Biochemist: The target is a cysteinyl-tRNA synthetase related protein from Hydrogenibacillus.

Target sequence: MHYRHIGDRFDIESYKYDGKLHRRWSGNLLLADGRRIICGNDRVAVTEADGTTWTTREPAICFFDRREWFNVIAMLREDGVHFYCNISTPAEWRRGTLTYVDLDLDVRVTPDGEVEVLDKEEFRVNRERYAYPLKVVTQARRALGRLLRLIQARRPPFDPDVVHRYHARFVRLVGS

Starting antibody Fv: VH: EVQLVESGGGLIQPGGSLRLSCAASGLDYFFLFMHWVRQAPGKGLEWVSVLMFLDTKNYADSVKGRFTISRNNSKNTLYLQMNSLRAEDTAIYYCARITDVNSFSWGQGTLVTVSS VL: DIQMTQSPSSVSASVGDRVTITCRASQGIGNELAWYQQKPGKAPQLLIYAASRLDSGVPPRFSGSGSGTDFTLTITSLQPEDFASYYCQQHYKSPPYTFGGGTKVEIK

The structures and binding effects here are model predictions, so experiments might show something different.

With each chain numbered sequentially, how do heavy-chain G26D and T56Y with light-chain Y97E fare?

Structural biologist: Heavy-chain Gly26 grazes target Arg95, and heavy-chain Thr56 hydrogen-bonds to target Tyr17 and rests against Pro133. Light-chain Tyr97 hydrogen-bonds to target Asp18. Computed binding goes down sharply, and no reliable pose emerges. Glutamate near Asp18 may be repelled, but the changes cannot be separated. The starting design remains the reference.

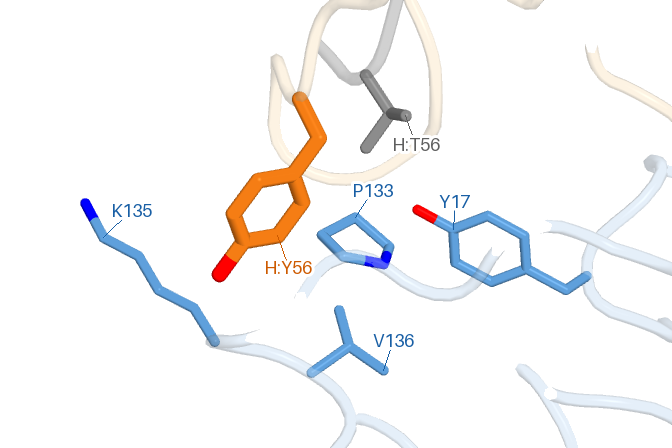
Heavy-chain T56Y near target Tyr17 and Pro133, with the old side chain gray, the new one orange and target residues blue. Throughout, dashed lines are the polar contacts of just the one model drawn; the text follows the consensus of the predictions, so the two can differ.

Biochemist: What about heavy-chain T56L alone?

Structural biologist: This replaces the same threonine, beside target Tyr17 and Pro133. The candidate underperforms in silico, with an uncertain pose. Leucine cannot supply the side-chain hydrogen bond, which suggests that a small hydroxyl-bearing residue suits this spot.

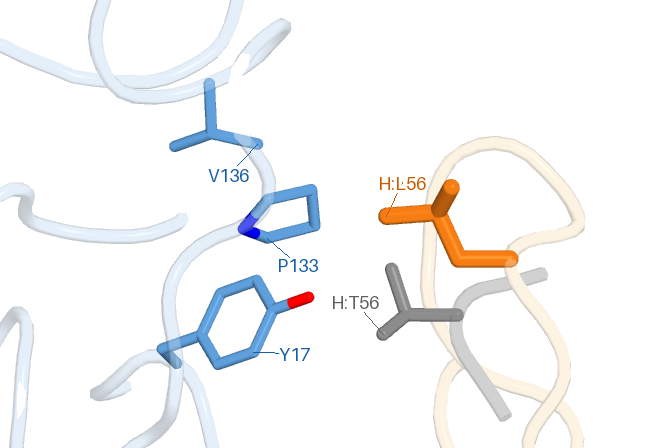
Heavy-chain T56L beside target Tyr17, Pro133 and Val136.

Biochemist: And heavy-chain F31T?

Structural biologist: Phe31 has no consistent contact with the target. Computed binding is essentially unchanged. Threonine finds no partner either, probably explaining the indifference, and the change is not kept.

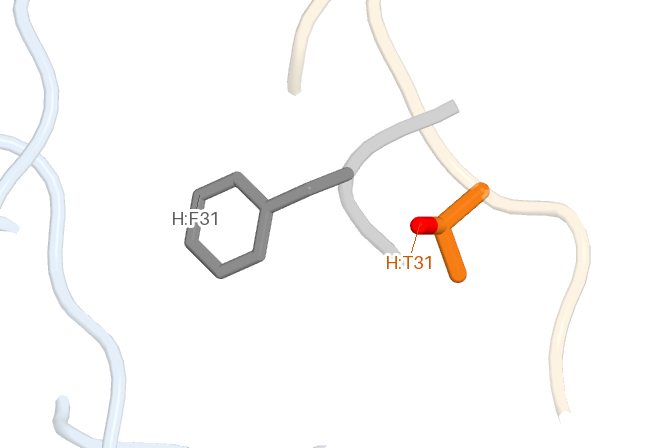
Heavy-chain F31T, with the old binder overlaid on the new pose and no target residue near enough to draw.

Biochemist: What happens with heavy-chain G26N and light-chain S94T?

Structural biologist: The glycine skims target Arg95, while the serine shares a backbone-to-backbone hydrogen bond with target Arg129. The pair roughly matches the reference in silico and is set aside. Asparagine still skims Arg95, and threonine only brushes target Asp18, Arg129 and Tyr130. The backbone bond disappears, as does the packing of light-chain Pro95 on target Ala131, so neither seems indispensable.

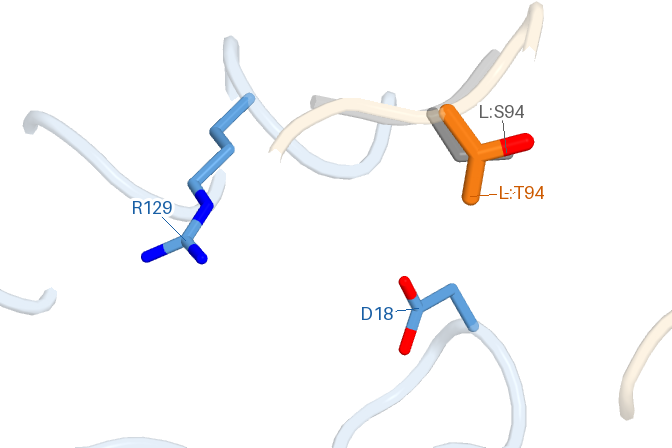
Light-chain S94T near target Asp18 and Arg129.

Biochemist: Suppose heavy-chain F31L comes with light-chain K93E and S94Y.

Structural biologist: Heavy-chain Phe31 has no steady partner. Light-chain Lys93 forms a salt bridge with target Glu128 and leans on Arg129, whose backbone bonds to light-chain Ser94. Computed binding falls steeply, leaving no dependable pose. Reversing the charge beside Glu128 is a plausible cause, as is crowding by the tyrosine.

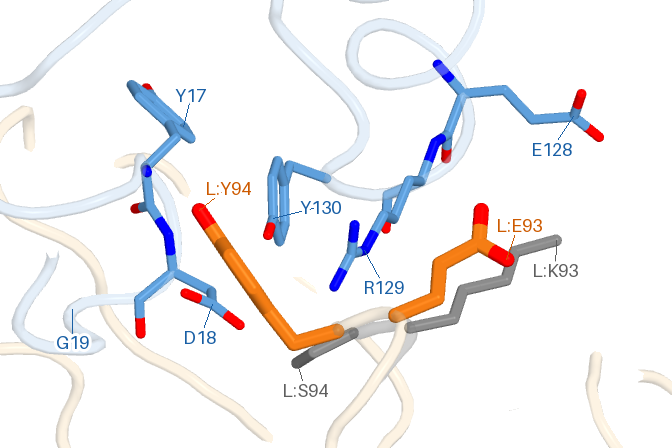
Light-chain S94Y and K93E, overlaid on the earlier pose near target Asp18, Glu128, Arg129 and Tyr130.

Biochemist: How about heavy-chain L27D and D100L with light-chain Y92F?

Structural biologist: Heavy-chain Leu27 just reaches target Arg95, and heavy-chain Asp100 grazes target Leu21 and Arg24. Light-chain Tyr92 lies against target Arg129 and bonds to it through its own backbone. This candidate underperforms badly in silico and cannot be placed reliably. Phenylalanine could in principle keep both interactions, so the contacts do not explain the drop.

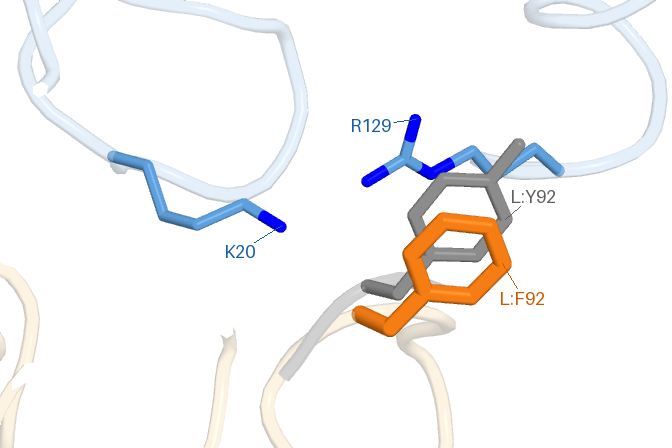
Light-chain Y92F beside target Lys20 and Arg129.

Biochemist: What do heavy-chain N102E and light-chain E32W do?

Structural biologist: The asparagine rests on target Lys20 and hydrogen-bonds to the backbone of target Leu21. Light-chain Glu32 makes salt bridges with target Lys20 and Arg129. Computed binding goes far down, with no clear pose. Replacing the counter-charge to those basic residues with a bulky ring looks costly, though the heavy-chain change may contribute.

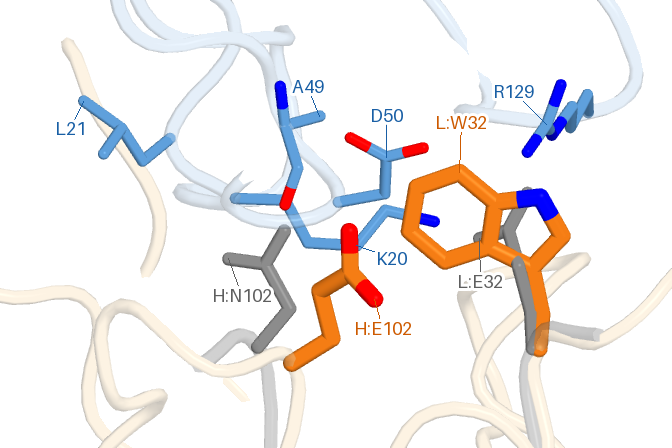
Heavy-chain N102E and light-chain E32W, overlaid on the earlier pose near target Lys20, Leu21, Asp50 and Arg129.

Biochemist: And heavy-chain F33Y with M52H?

Structural biologist: Phe33 covers target Asp18 and Gly19, and the methionine sits against target Tyr17. In silico the pair underperforms by a wide margin, and its placement is unresolved. Both changes add polar groups, which may be hard to bury against this target loop without hydrogen-bond partners.

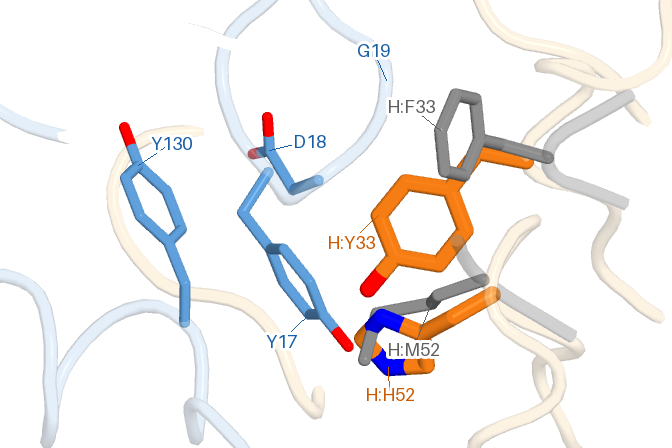
Heavy-chain F33Y and M52H near target Tyr17, Asp18 and Gly19.

Biochemist: What comes of heavy-chain M52F, L54I and D100K?

Structural biologist: The methionine contacts target Tyr17, the leucine meets target Trp69, and the aspartate brushes target Leu21 and Arg24. Computed binding holds about level, so the reference stays. Phenylalanine packs against target Tyr17 and Asp18, while isoleucine only grazes Trp69, Lys135 and Val136. Lysine pairs with target Glu13 but approaches the positive Arg24, and light-chain Ser94 loses its backbone bond. Gains and losses may cancel.

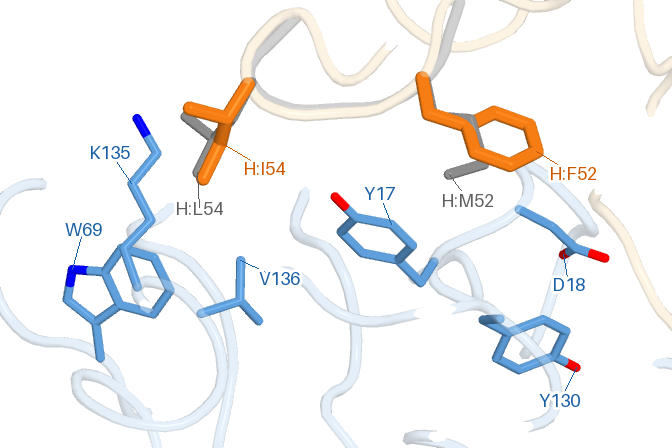
Heavy-chain M52F and L54I near target Tyr17, Asp18 and Trp69.

Biochemist: How does heavy-chain N102W do by itself?

Structural biologist: This asparagine lies against target Lys20 and bonds to the Leu21 backbone. Computed binding drops heavily, and the model settles on no convincing pose. Tryptophan is probably too large for a site so close to the target's main chain. The earlier glutamate was also longer than asparagine.

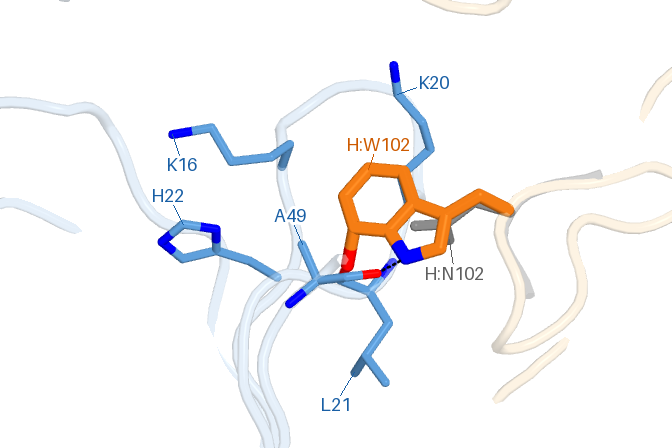
Heavy-chain N102W beside target Lys20, Leu21 and His22.

Biochemist: Consider heavy-chain D28Y and F31V with light-chain K93I.

Structural biologist: The aspartate rests on target Arg94, the phenylalanine has no regular contact, and the lysine engages target Glu128 and Arg129. The combination strongly underperforms in silico, without a trustworthy pose. Both candidates lacking light-chain Lys93 have fared poorly, hinting that it matters, but neither isolates it.

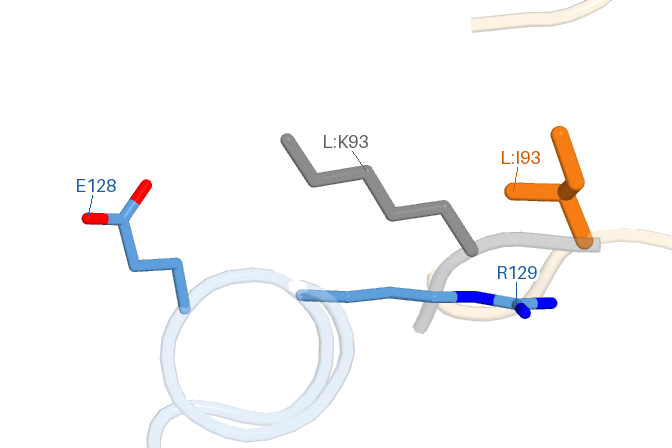
Light-chain K93I beside target Glu128 and Arg129.

Biochemist: What about heavy-chain F53P?

Structural biologist: Phe53 packs against target Tyr17, Thr89 and Val101. Computed binding goes up, and this candidate becomes the reference. Proline gives up Thr89 but keeps the other packing, and its backbone now hydrogen-bonds to Tyr17. Its ring restricts the main chain, which may hold this binder loop in a shape suited to that bond.

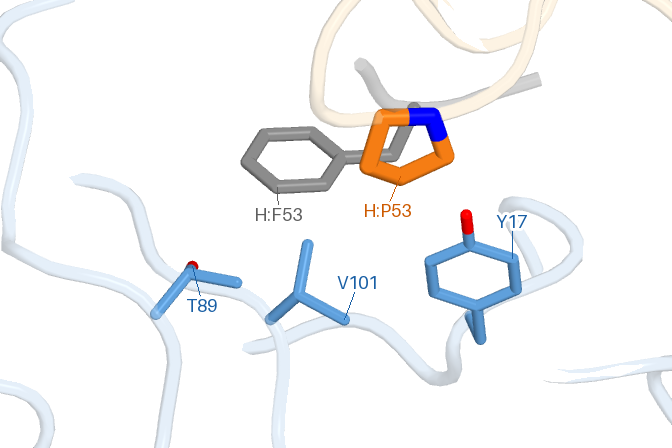
Heavy-chain F53P with target Tyr17, Thr89 and Val101.

Biochemist: On that background, what does light-chain H91D do?

Structural biologist: His91 hydrogen-bonds through its backbone to target Lys20. Computed binding plunges, and the pose becomes uncertain. That contact does not explain it, since aspartate has the same backbone. An acid near a lysine is evidently no guarantee of a predicted gain.

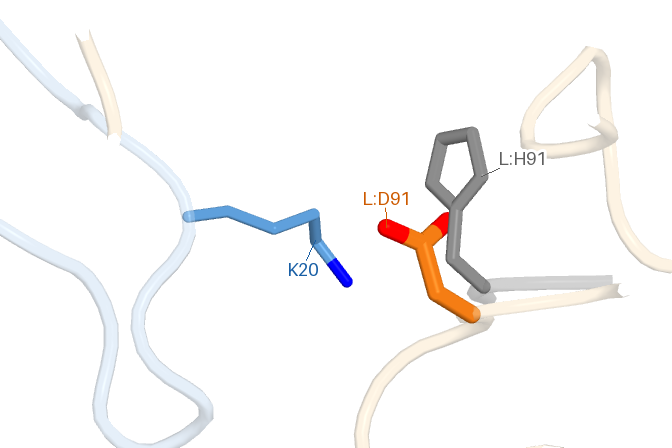
Light-chain H91D, overlaid on the earlier pose beside target Lys20.

Biochemist: And heavy-chain F33V with N58H?

Structural biologist: In the reference, Phe33 contacts target Tyr15, Asp18 and Gly19, while the asparagine has no steady partner. This candidate outperforms by a wide margin in silico, and both changes join the reference. Valine keeps Asp18 and Gly19, heavy-chain Leu32 now packs against Tyr15, and histidine just reaches target Ala131. A smaller nonpolar residue may let the target loop seat more comfortably, although neither change can take sole credit.

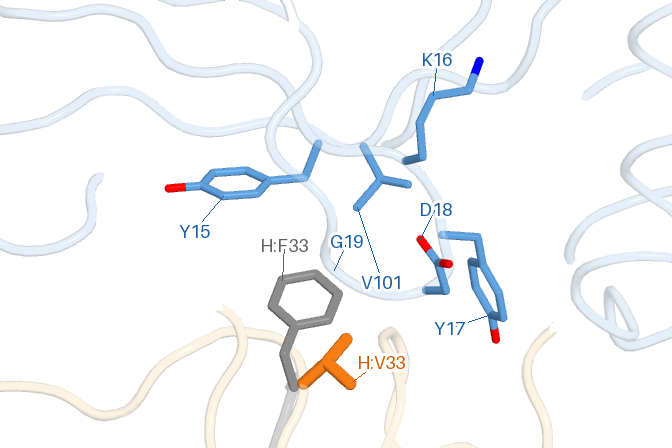
Heavy-chain F33V near target Tyr15, Asp18 and Gly19.

Biochemist: How do heavy-chain Y29S, F30S and D100P compare?

Structural biologist: The tyrosine leans on target Arg94, the phenylalanine's backbone bonds to that arginine, and the aspartate now forms a salt bridge with target Arg24. Computed binding hardly moves, so none is kept.

Heavy-chain Ser29 hydrogen-bonds to target Glu13 and Tyr15 and packs against Tyr15 and Arg94. The other serine brushes Tyr15, and proline rests on target Leu21. However, the salt bridge goes, heavy-chain Asn102 loses its bond to Leu21, and heavy-chain Arg71 nears the like-charged target Arg94. It looks like an even trade.

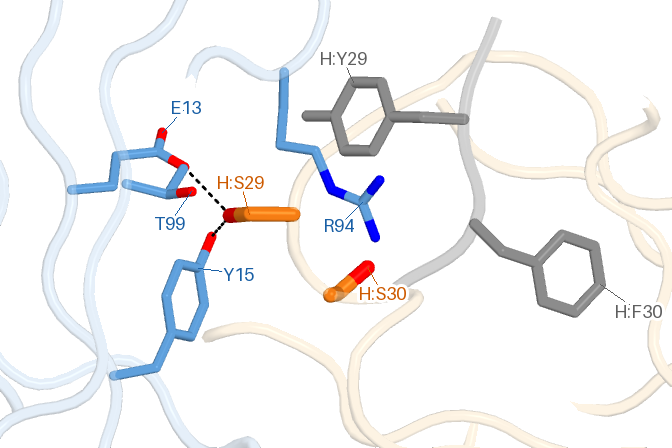
Heavy-chain Y29S and F30S near target Glu13, Tyr15 and Arg94, with the old binder overlaid on the new pose.

Biochemist: What follows from light-chain S94R and Y97N?

Structural biologist: The serine has its backbone bond with target Arg129, and the tyrosine both hydrogen-bonds to and packs against target Asp18. The pair underperforms severely in silico. Arginine lies against Asp18 and forms a salt bridge, but comes close to target Lys20, while asparagine makes no lasting contact. Heavy-chain Asn102 loses its bond to target Leu21, and light-chain Pro95 leaves target Ala131. Repulsion and disturbed packing may outweigh the new ion pair.

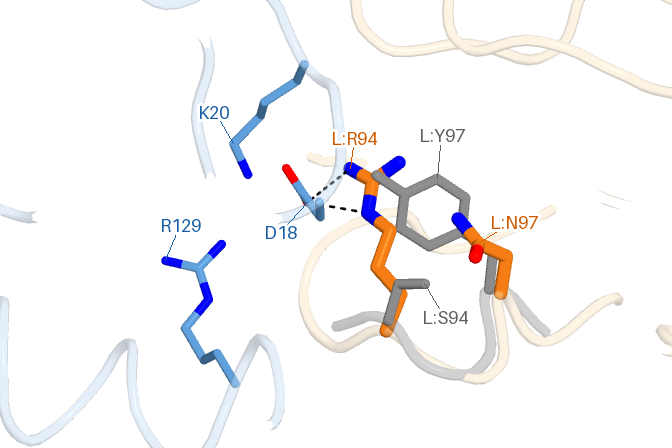
Light-chain S94R and Y97N near target Asp18, Lys20 and Arg129.

Biochemist: What about heavy-chain I98V and N102G with light-chain Y97L?

Structural biologist: The isoleucine sits on target Gly19 and Lys20, the asparagine engages target Lys20 and Leu21, and the tyrosine holds target Asp18. Computed binding rises, and all three changes are kept. Valine retains Gly19, glycine only skims Lys20, and leucine has no steady contact. Meanwhile, heavy-chain Asp100 gains packing and a backbone-to-backbone hydrogen bond with Leu21.

There are apparent costs: light-chain Glu32 nears target Asp18, and light-chain Arg53 and His91 lose their bonds to target Asp50 and Lys20, respectively. Smaller side chains may let the heavy-chain loop settle against Leu21 well enough to compensate, though the individual effects are unknown.

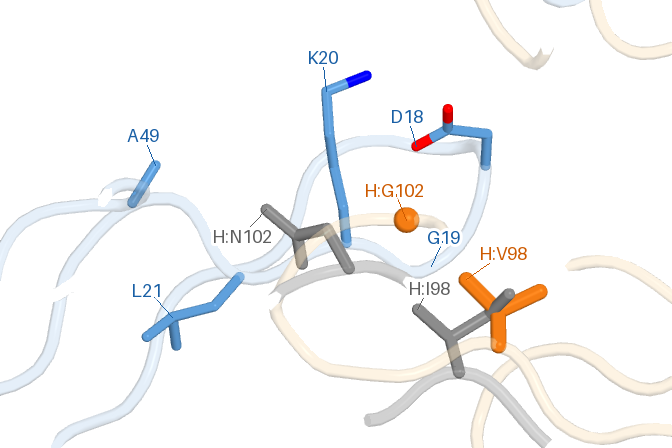
Heavy-chain I98V and N102G near target Gly19, Lys20 and Leu21.

Biochemist: Which design comes out best overall?

Structural biologist: That one, carrying heavy-chain F33V, F53P, N58H, I98V and N102G with light-chain Y97L. It far outperforms the starting design in silico, and its interface is predicted with confidence.

Its sequence is: VH: EVQLVESGGGLIQPGGSLRLSCAASGLDYFFLVMHWVRQAPGKGLEWVSVLMPLDTKHYADSVKGRFTISRNNSKNTLYLQMNSLRAEDTAIYYCARVTDVGSFSWGQGTLVTVSS VL: DIQMTQSPSSVSASVGDRVTITCRASQGIGNELAWYQQKPGKAPQLLIYAASRLDSGVPPRFSGSGSGTDFTLTITSLQPEDFASYYCQQHYKSPPLTFGGGTKVEIK

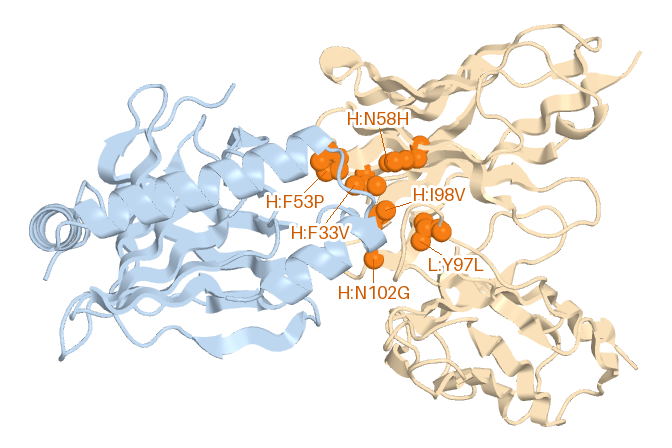
The final complex, with the target pale blue, the binder pale orange and side chains that differ from the start as orange spheres.

Biochemist: So what does this target want from a binder?

Structural biologist: The predictions favor compact residues around the target loop from Tyr17 to Leu21. On the heavy chain, that means proline at 53, threonine at 56, valines at 33 and 98, and glycine at 102, with the first two supported by single changes. Nonpolar heavy-chain Met52 and Leu54 cover target Tyr17 and Trp69.

They also favor acids facing the target's basic residues: light-chain Glu32 at Lys20 and Arg129, heavy-chain Asp28 at Arg95, and heavy-chain Asp100 at Arg24, though that last pairing seems exchangeable. Light-chain Tyr92 through Pro95 hold target Glu128 through Ala131 with packing and backbone hydrogen bonds.

The clearest things to avoid are tryptophan at heavy-chain 102, leucine at heavy-chain 56 and aspartate at light-chain 91. Combined changes also argue, less firmly, against bulk at light-chain 94, added polarity at heavy-chain 33 and 52, and removing light-chain Glu32 or Lys93. In these models, a comfortable fit against the target loop appears to matter more than keeping every hydrogen bond.